Mutational analysis of a minibinder against an NlpC/P60 domain-containing protein

The target is an NlpC/P60 domain-containing protein from Bacillaceae.

Target sequence: MKKGFILLSVIFLFLVGQPLSKTSAATMDGNDIVNEAKQHIGVDYVYGGTTPNGFDCSGFTRYVYKEAAGISLPRSSSDQYDVGKSVSKDDLEPGDLVFFSNTYKSGISHAGIYVGNNKFISASSSKGIKIDSLSGGYWGPKYAGAKRIIK

Starting binder sequence: SERERRERREFLRRFLEHAEEFLVNGPDENPDLHQRVHMFRADPDLRDHPEFARIKELVEEFHRLTKPPEELQDKEAIRRVLEELREELRRALQ

None of these binders has been made or assayed, so all structures and binding effects are computed predictions.

The first trial applies H18F/H38D/A42E/E70D to the starting binder, and under these mutations predicted binding is far worse. The variant cannot be placed reliably on the target. Originally, binder H38 lies against target Y45 and S125, and binder A42 against target Y47. Acids may suit this aromatic surface poorly, although no single mutation can be blamed.

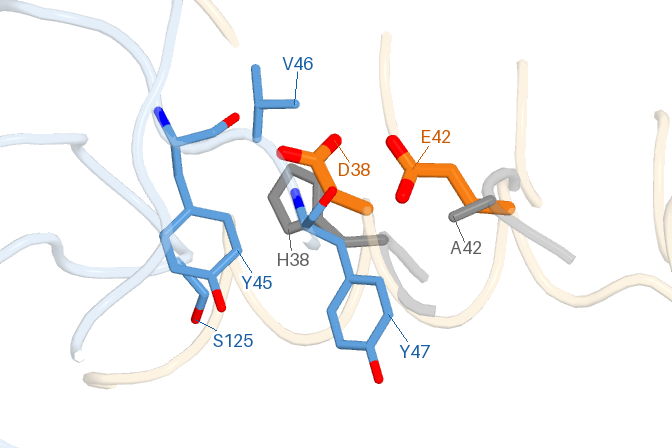
H38D/A42E overlaid on the earlier pose near target Y45, Y47 and S125, with old side chains gray, new ones orange and target residues blue. Only one of the repeated predictions is pictured each time, with dashes for its possible hydrogen bonds; the description keeps to bonds found in a majority of the models.

In the E29Q variant, modelled recognition of the target is about the same, and the starting design remains the current lead. Binder E29 forms a salt bridge with target K130 but also sits near the like-charged target D132. Glutamine removes both the attraction and the repulsion, which may roughly cancel.

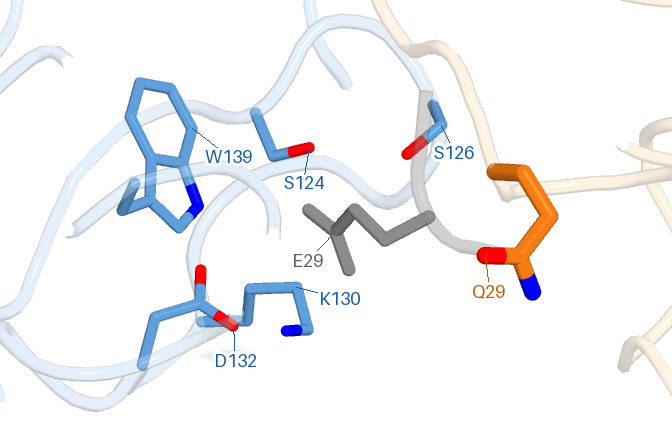
E29Q with target S124, S126, K130 and D132.

If we introduce M39F, we see far looser predicted binding and no dependable model of the complex. M39, on the binder's second helix, rests against target Y47 and Y104. A flexible methionine probably fits these rings in a way that rigid phenylalanine cannot.

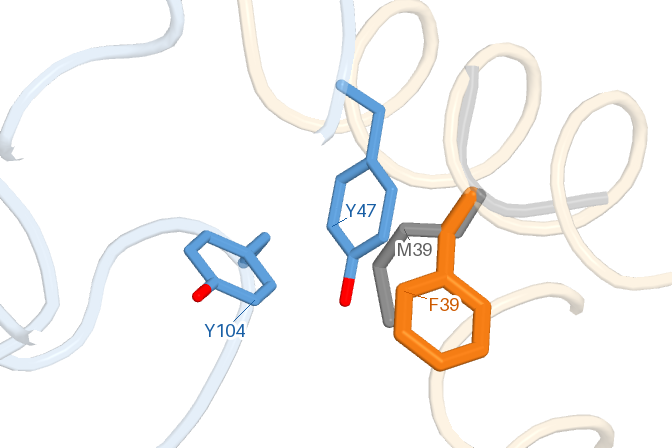
M39F with target Y47 and Y104.

The pair R14Y/H38R greatly weakens predicted affinity and leaves the binding mode uncertain. Binder R14 only grazes the target, whereas H38 both packs against it and hydrogen-bonds to the backbone of target S125. Losing the histidine is thus the likelier cause, though it is not tested alone.

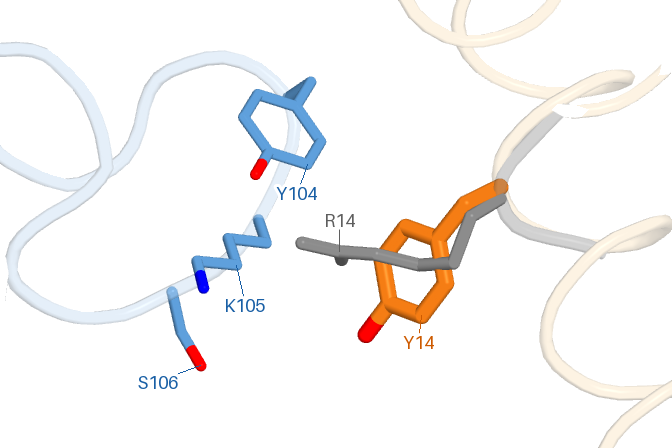
R14Y overlaid on the earlier pose near target Y104, K105 and S106.

With R14W/E29M/D32L/R36T introduced, computed affinity falls sharply, and no reliable complex emerges. In the current lead, binder D32 and R36 both hydrogen-bond to the backbone of target Y104, and D32 also bonds to target Y138. Leucine has no polar group to offer and threonine may be too short, which could explain part of the loss.

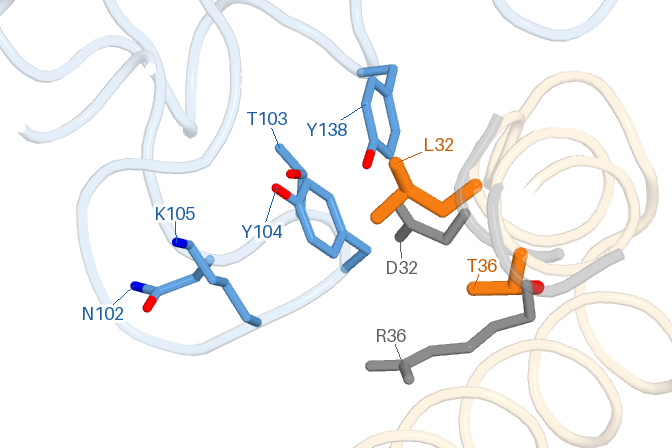
D32L/R36T with target T103, Y104 and Y138.

Under E29R/H34Y, predicted binding is worse. Binder Y34 lies against target S125 and S126 as the histidine does, while R29 gives up the salt bridge and merely brushes target Y138. A positive charge near target K130 may be unfavorable, but the larger ring could also contribute.

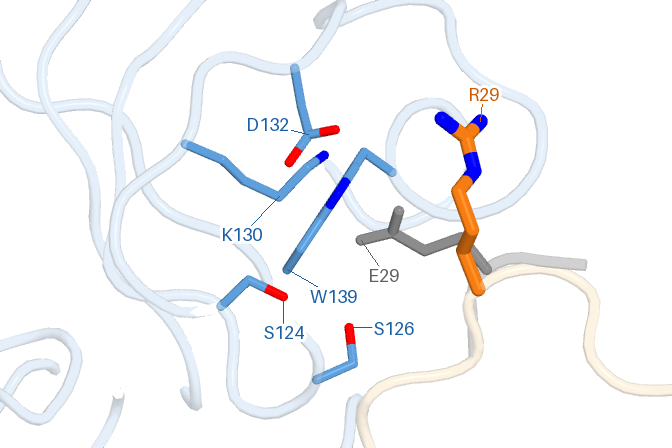
E29R with target S126, K130, D132 and W139.

In the R14K/D32E variant, modelled recognition is poorer. Binder K14 makes no lasting contact, and E32 keeps the hydrogen bond to target Y138 but loses the one to the Y104 backbone. The hydrogen bond from binder H18 and the salt bridge from E29 also disappear, suggesting that the longer acid may shift the binder.

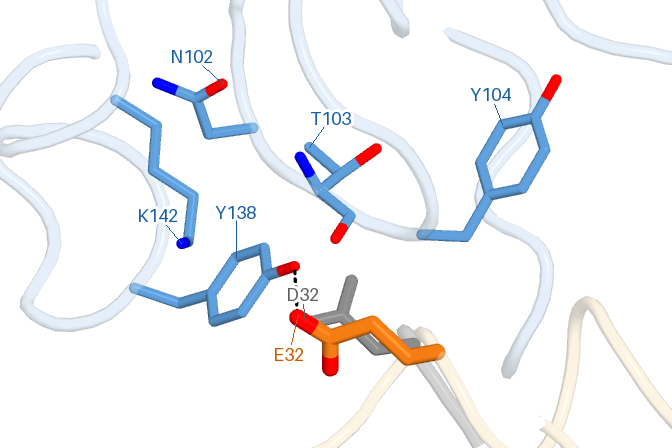
D32E with target T103, Y104 and Y138.

If we introduce E29T, we see essentially steady predicted binding, and the mutation is not kept. Threonine loses the salt bridge and only skims target S126. As with glutamine, a neutral polar residue seems to serve this binder loop about as well as the acid.

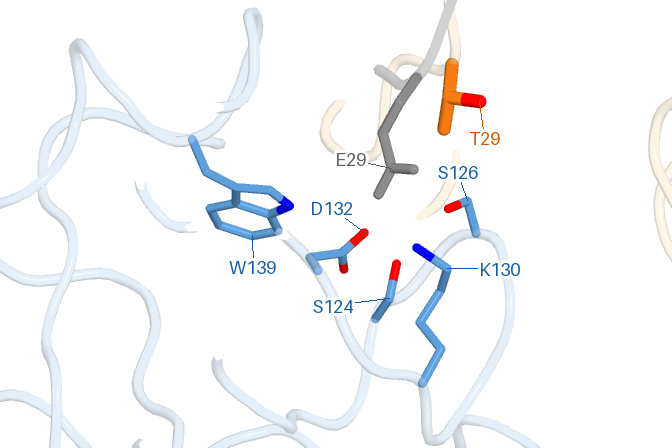
E29T with target S124, S126, K130 and D132.

The pair Q35M/R36F improves predicted affinity, and this variant becomes the current lead. Binder M35 trades a hydrogen bond to target Y45 for broader packing across target Y45, Y47, Y104 and S125. Binder F36 makes only glancing contact, and both it and H18 lack the earlier bonds to the target Y104 backbone. The added nonpolar contact plausibly outweighs these losses.

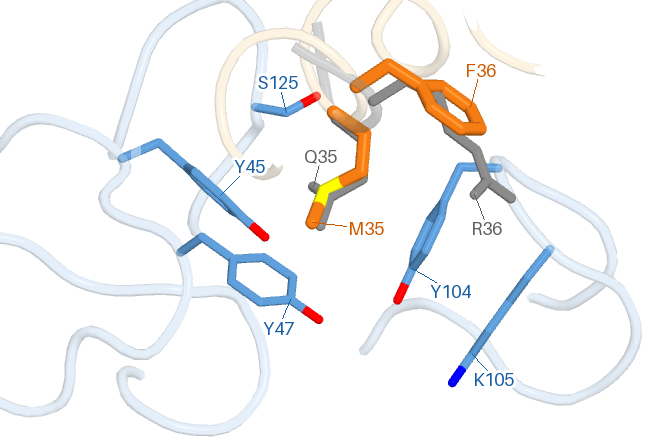
Q35M/R36F with target Y45, Y47, Y104 and S125.

With L23Q introduced, computed affinity rises, and the mutation is carried forward. Neither residue at this loop position contacts the target consistently. Elsewhere, however, binder D28, N30 and P31 gain packing against target G137, Y138 and W139, respectively. The effect appears indirect, perhaps through a change in how the loop settles.

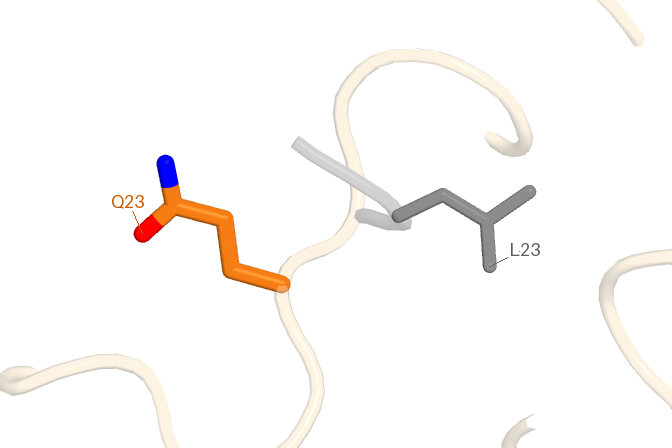
L23Q with the old binder overlaid on the new pose and no target residue near enough to draw.

Under the reversion M35Q, predicted binding is worse. Glutamine regains its hydrogen bond to target Y45 and adds a backbone bond to target S125, but it loses contact with target Y47. In this background, methionine's packing seems worth more than those polar contacts.

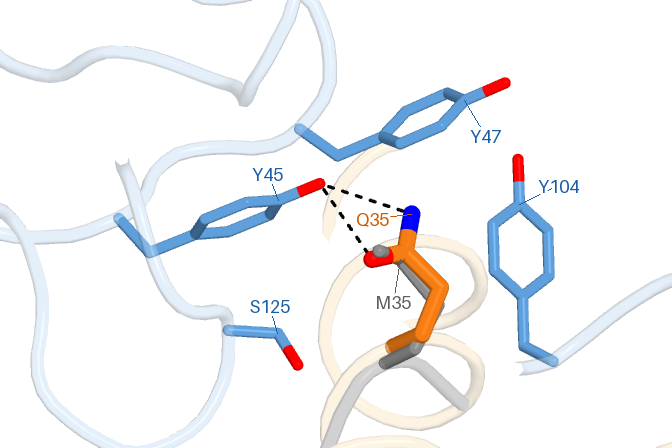
M35Q with target Y45, Y47, Y104 and S125.

In the H18E/N30F/H34Q/M35A variant, modelled recognition is far poorer, with no trustworthy placement of the binder. Alanine cannot span the target tyrosines that binder M35 covers. The contacts of binder N30 with target Y138, and of binder H34 with target S125 and S126, may suffer too, so the cause is unresolved.

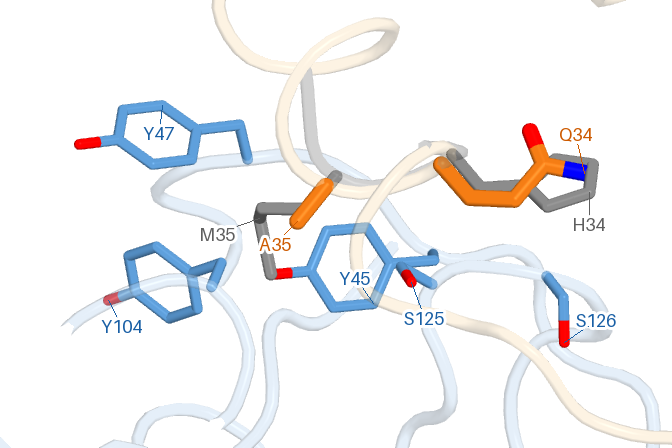
H34Q/M35A with target Y45, Y47, Y104, S125 and S126.

If we introduce D28N/D32E/H34R/F36K, we see much looser predicted binding and no well-defined complex. The mutations lengthen the closely engaged binder D32 and make the binding face more positive. Either change could be costly against a target surface bearing several lysines.

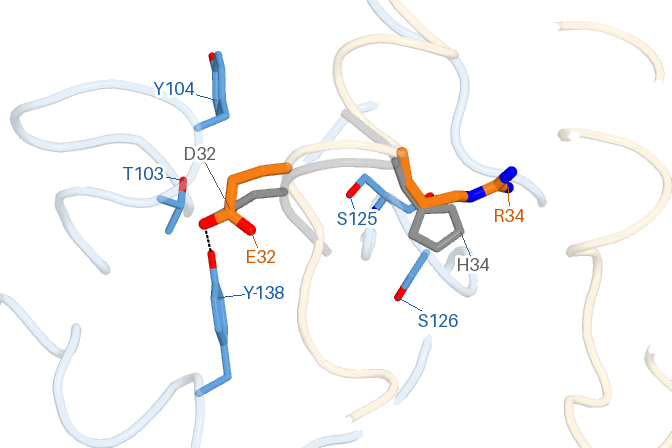
D32E/H34R with target Y104, S125, S126 and Y138.

The pair D28N/M35Y weakens predicted affinity. Binder N28 loses the contact with target G137, and Y35 reaches target Y45 and Y104 but no longer Y47 or S125. A rigid ring may follow this surface less well than methionine, although the two effects are not separated.

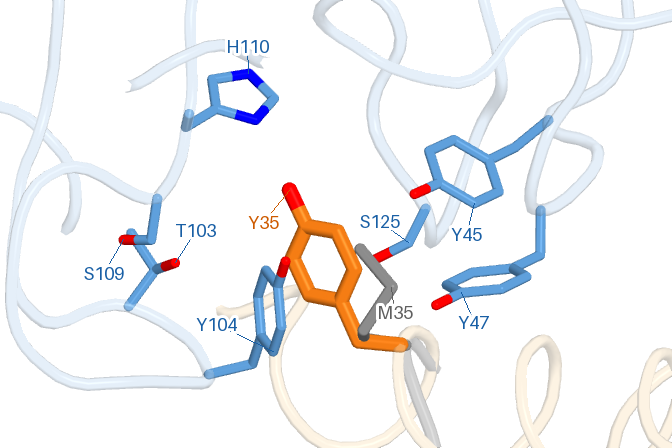
M35Y with target Y45, Y47, Y104 and S125.

With D32T introduced, computed affinity falls steeply. Threonine still touches target Y104 and hydrogen-bonds to target Y138, but it loses the Y104 backbone bond and the packing against target T103 and Y138. Binder D28 also leaves target G137. This single mutation suggests that the site depends on aspartate's particular reach and charge.

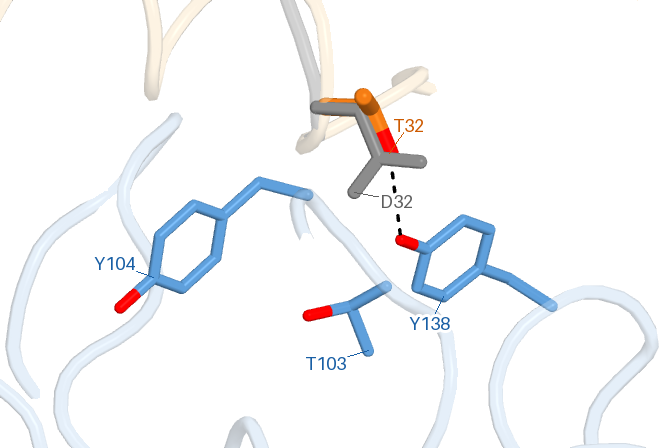
D32T with target T103, Y104 and Y138.

Under H18F/G26A/M35Q/F36Y, predicted binding is better, and all four mutations pass into the current lead. Binder F18 and Y36 now pack against target Y104, which their predecessors only graze, and Y36 hydrogen-bonds to its backbone. Binder Q35 again bonds to target Y45, A26 has no stable contact, and packing against target G137 and T103 is lost. Because M35Q alone is unfavorable, the gain probably depends on its companions, perhaps through closer enclosure of target Y104.

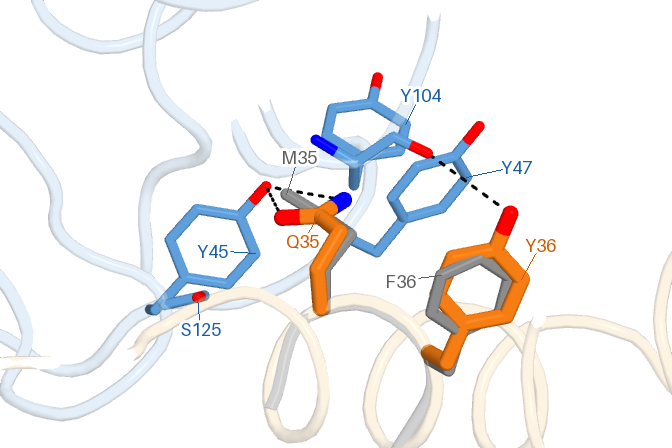
M35Q/F36Y with target Y45, Y47, Y104 and S125.

In the F18M variant, modelled recognition is poorer. From the binder's first helix, methionine scarcely reaches target Y104, which supports the inference that ring-to-ring packing is useful here.

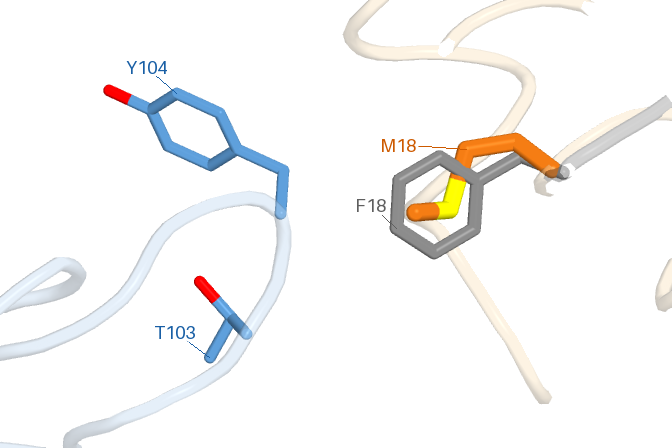
F18M with target T103 and Y104.

If we introduce P31H, we see looser predicted binding. Histidine keeps the backbone bond to target S125, adds another bond to it, and extends the packing to target T103 and W139. Binder E29 and T66 gain contacts too, so the contacts do not explain the result. Proline may help by stabilizing the start of the second helix.

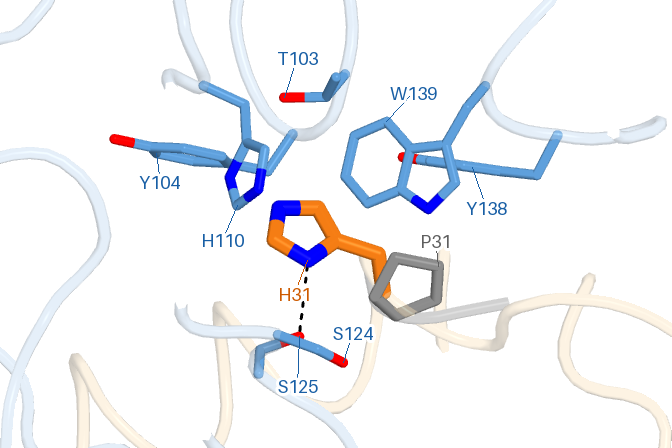
P31H with target T103, S125, Y138 and W139.

The best design overall differs from the start by H18F/L23Q/G26A/R36Y. It is predicted to bind far better than the starting design, and its interface is modelled with confidence.

Final binder sequence: SERERRERREFLRRFLEFAEEFQVNAPDENPDLHQYVHMFRADPDLRDHPEFARIKELVEEFHRLTKPPEELQDKEAIRRVLEELREELRRALQ

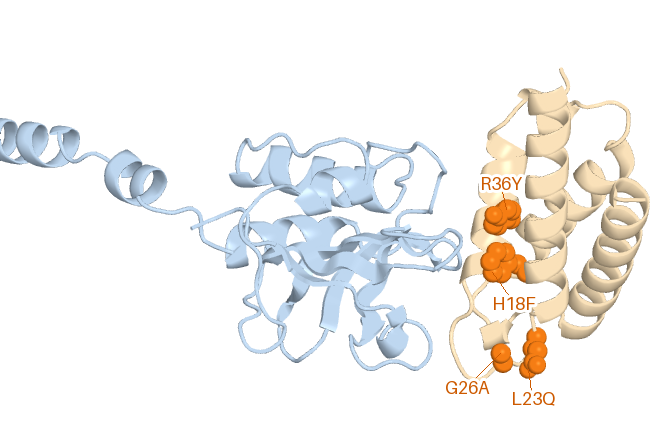
The whole final complex, with the target pale blue, the binder pale orange and side chains that differ from the start as orange spheres.

The predictions favor a binder that lays its second helix across the target's loop tyrosines Y45, Y47, Y104 and Y138 and the nearby S125. Target Y104 is central: binder F18, Q35, Y36 and M39 pack against it, while R14, D32 and Y36 hydrogen-bond to its backbone. On the binder, single mutations support aspartate at 32 and flexible methionine at 39 most strongly, followed by proline at 31, an aromatic ring at 18 and, indirectly, glutamine at 23. Position 35 prefers methionine to glutamine beside F36, yet glutamine serves in the design carrying F18 and Y36. Binder H34, H38 and A42 appear worth keeping, though they are changed only in combination, and position 29 accepts neutral polar residues.

The predictions argue against a rigid ring at binder position 39, against threonine and probably glutamate or leucine at 32, and, less certainly, against charged replacements at 34, 38 and 42. They favor side chains that fit the target's tyrosines and reach its exposed backbone, and they do not reward extra contacts for their own sake.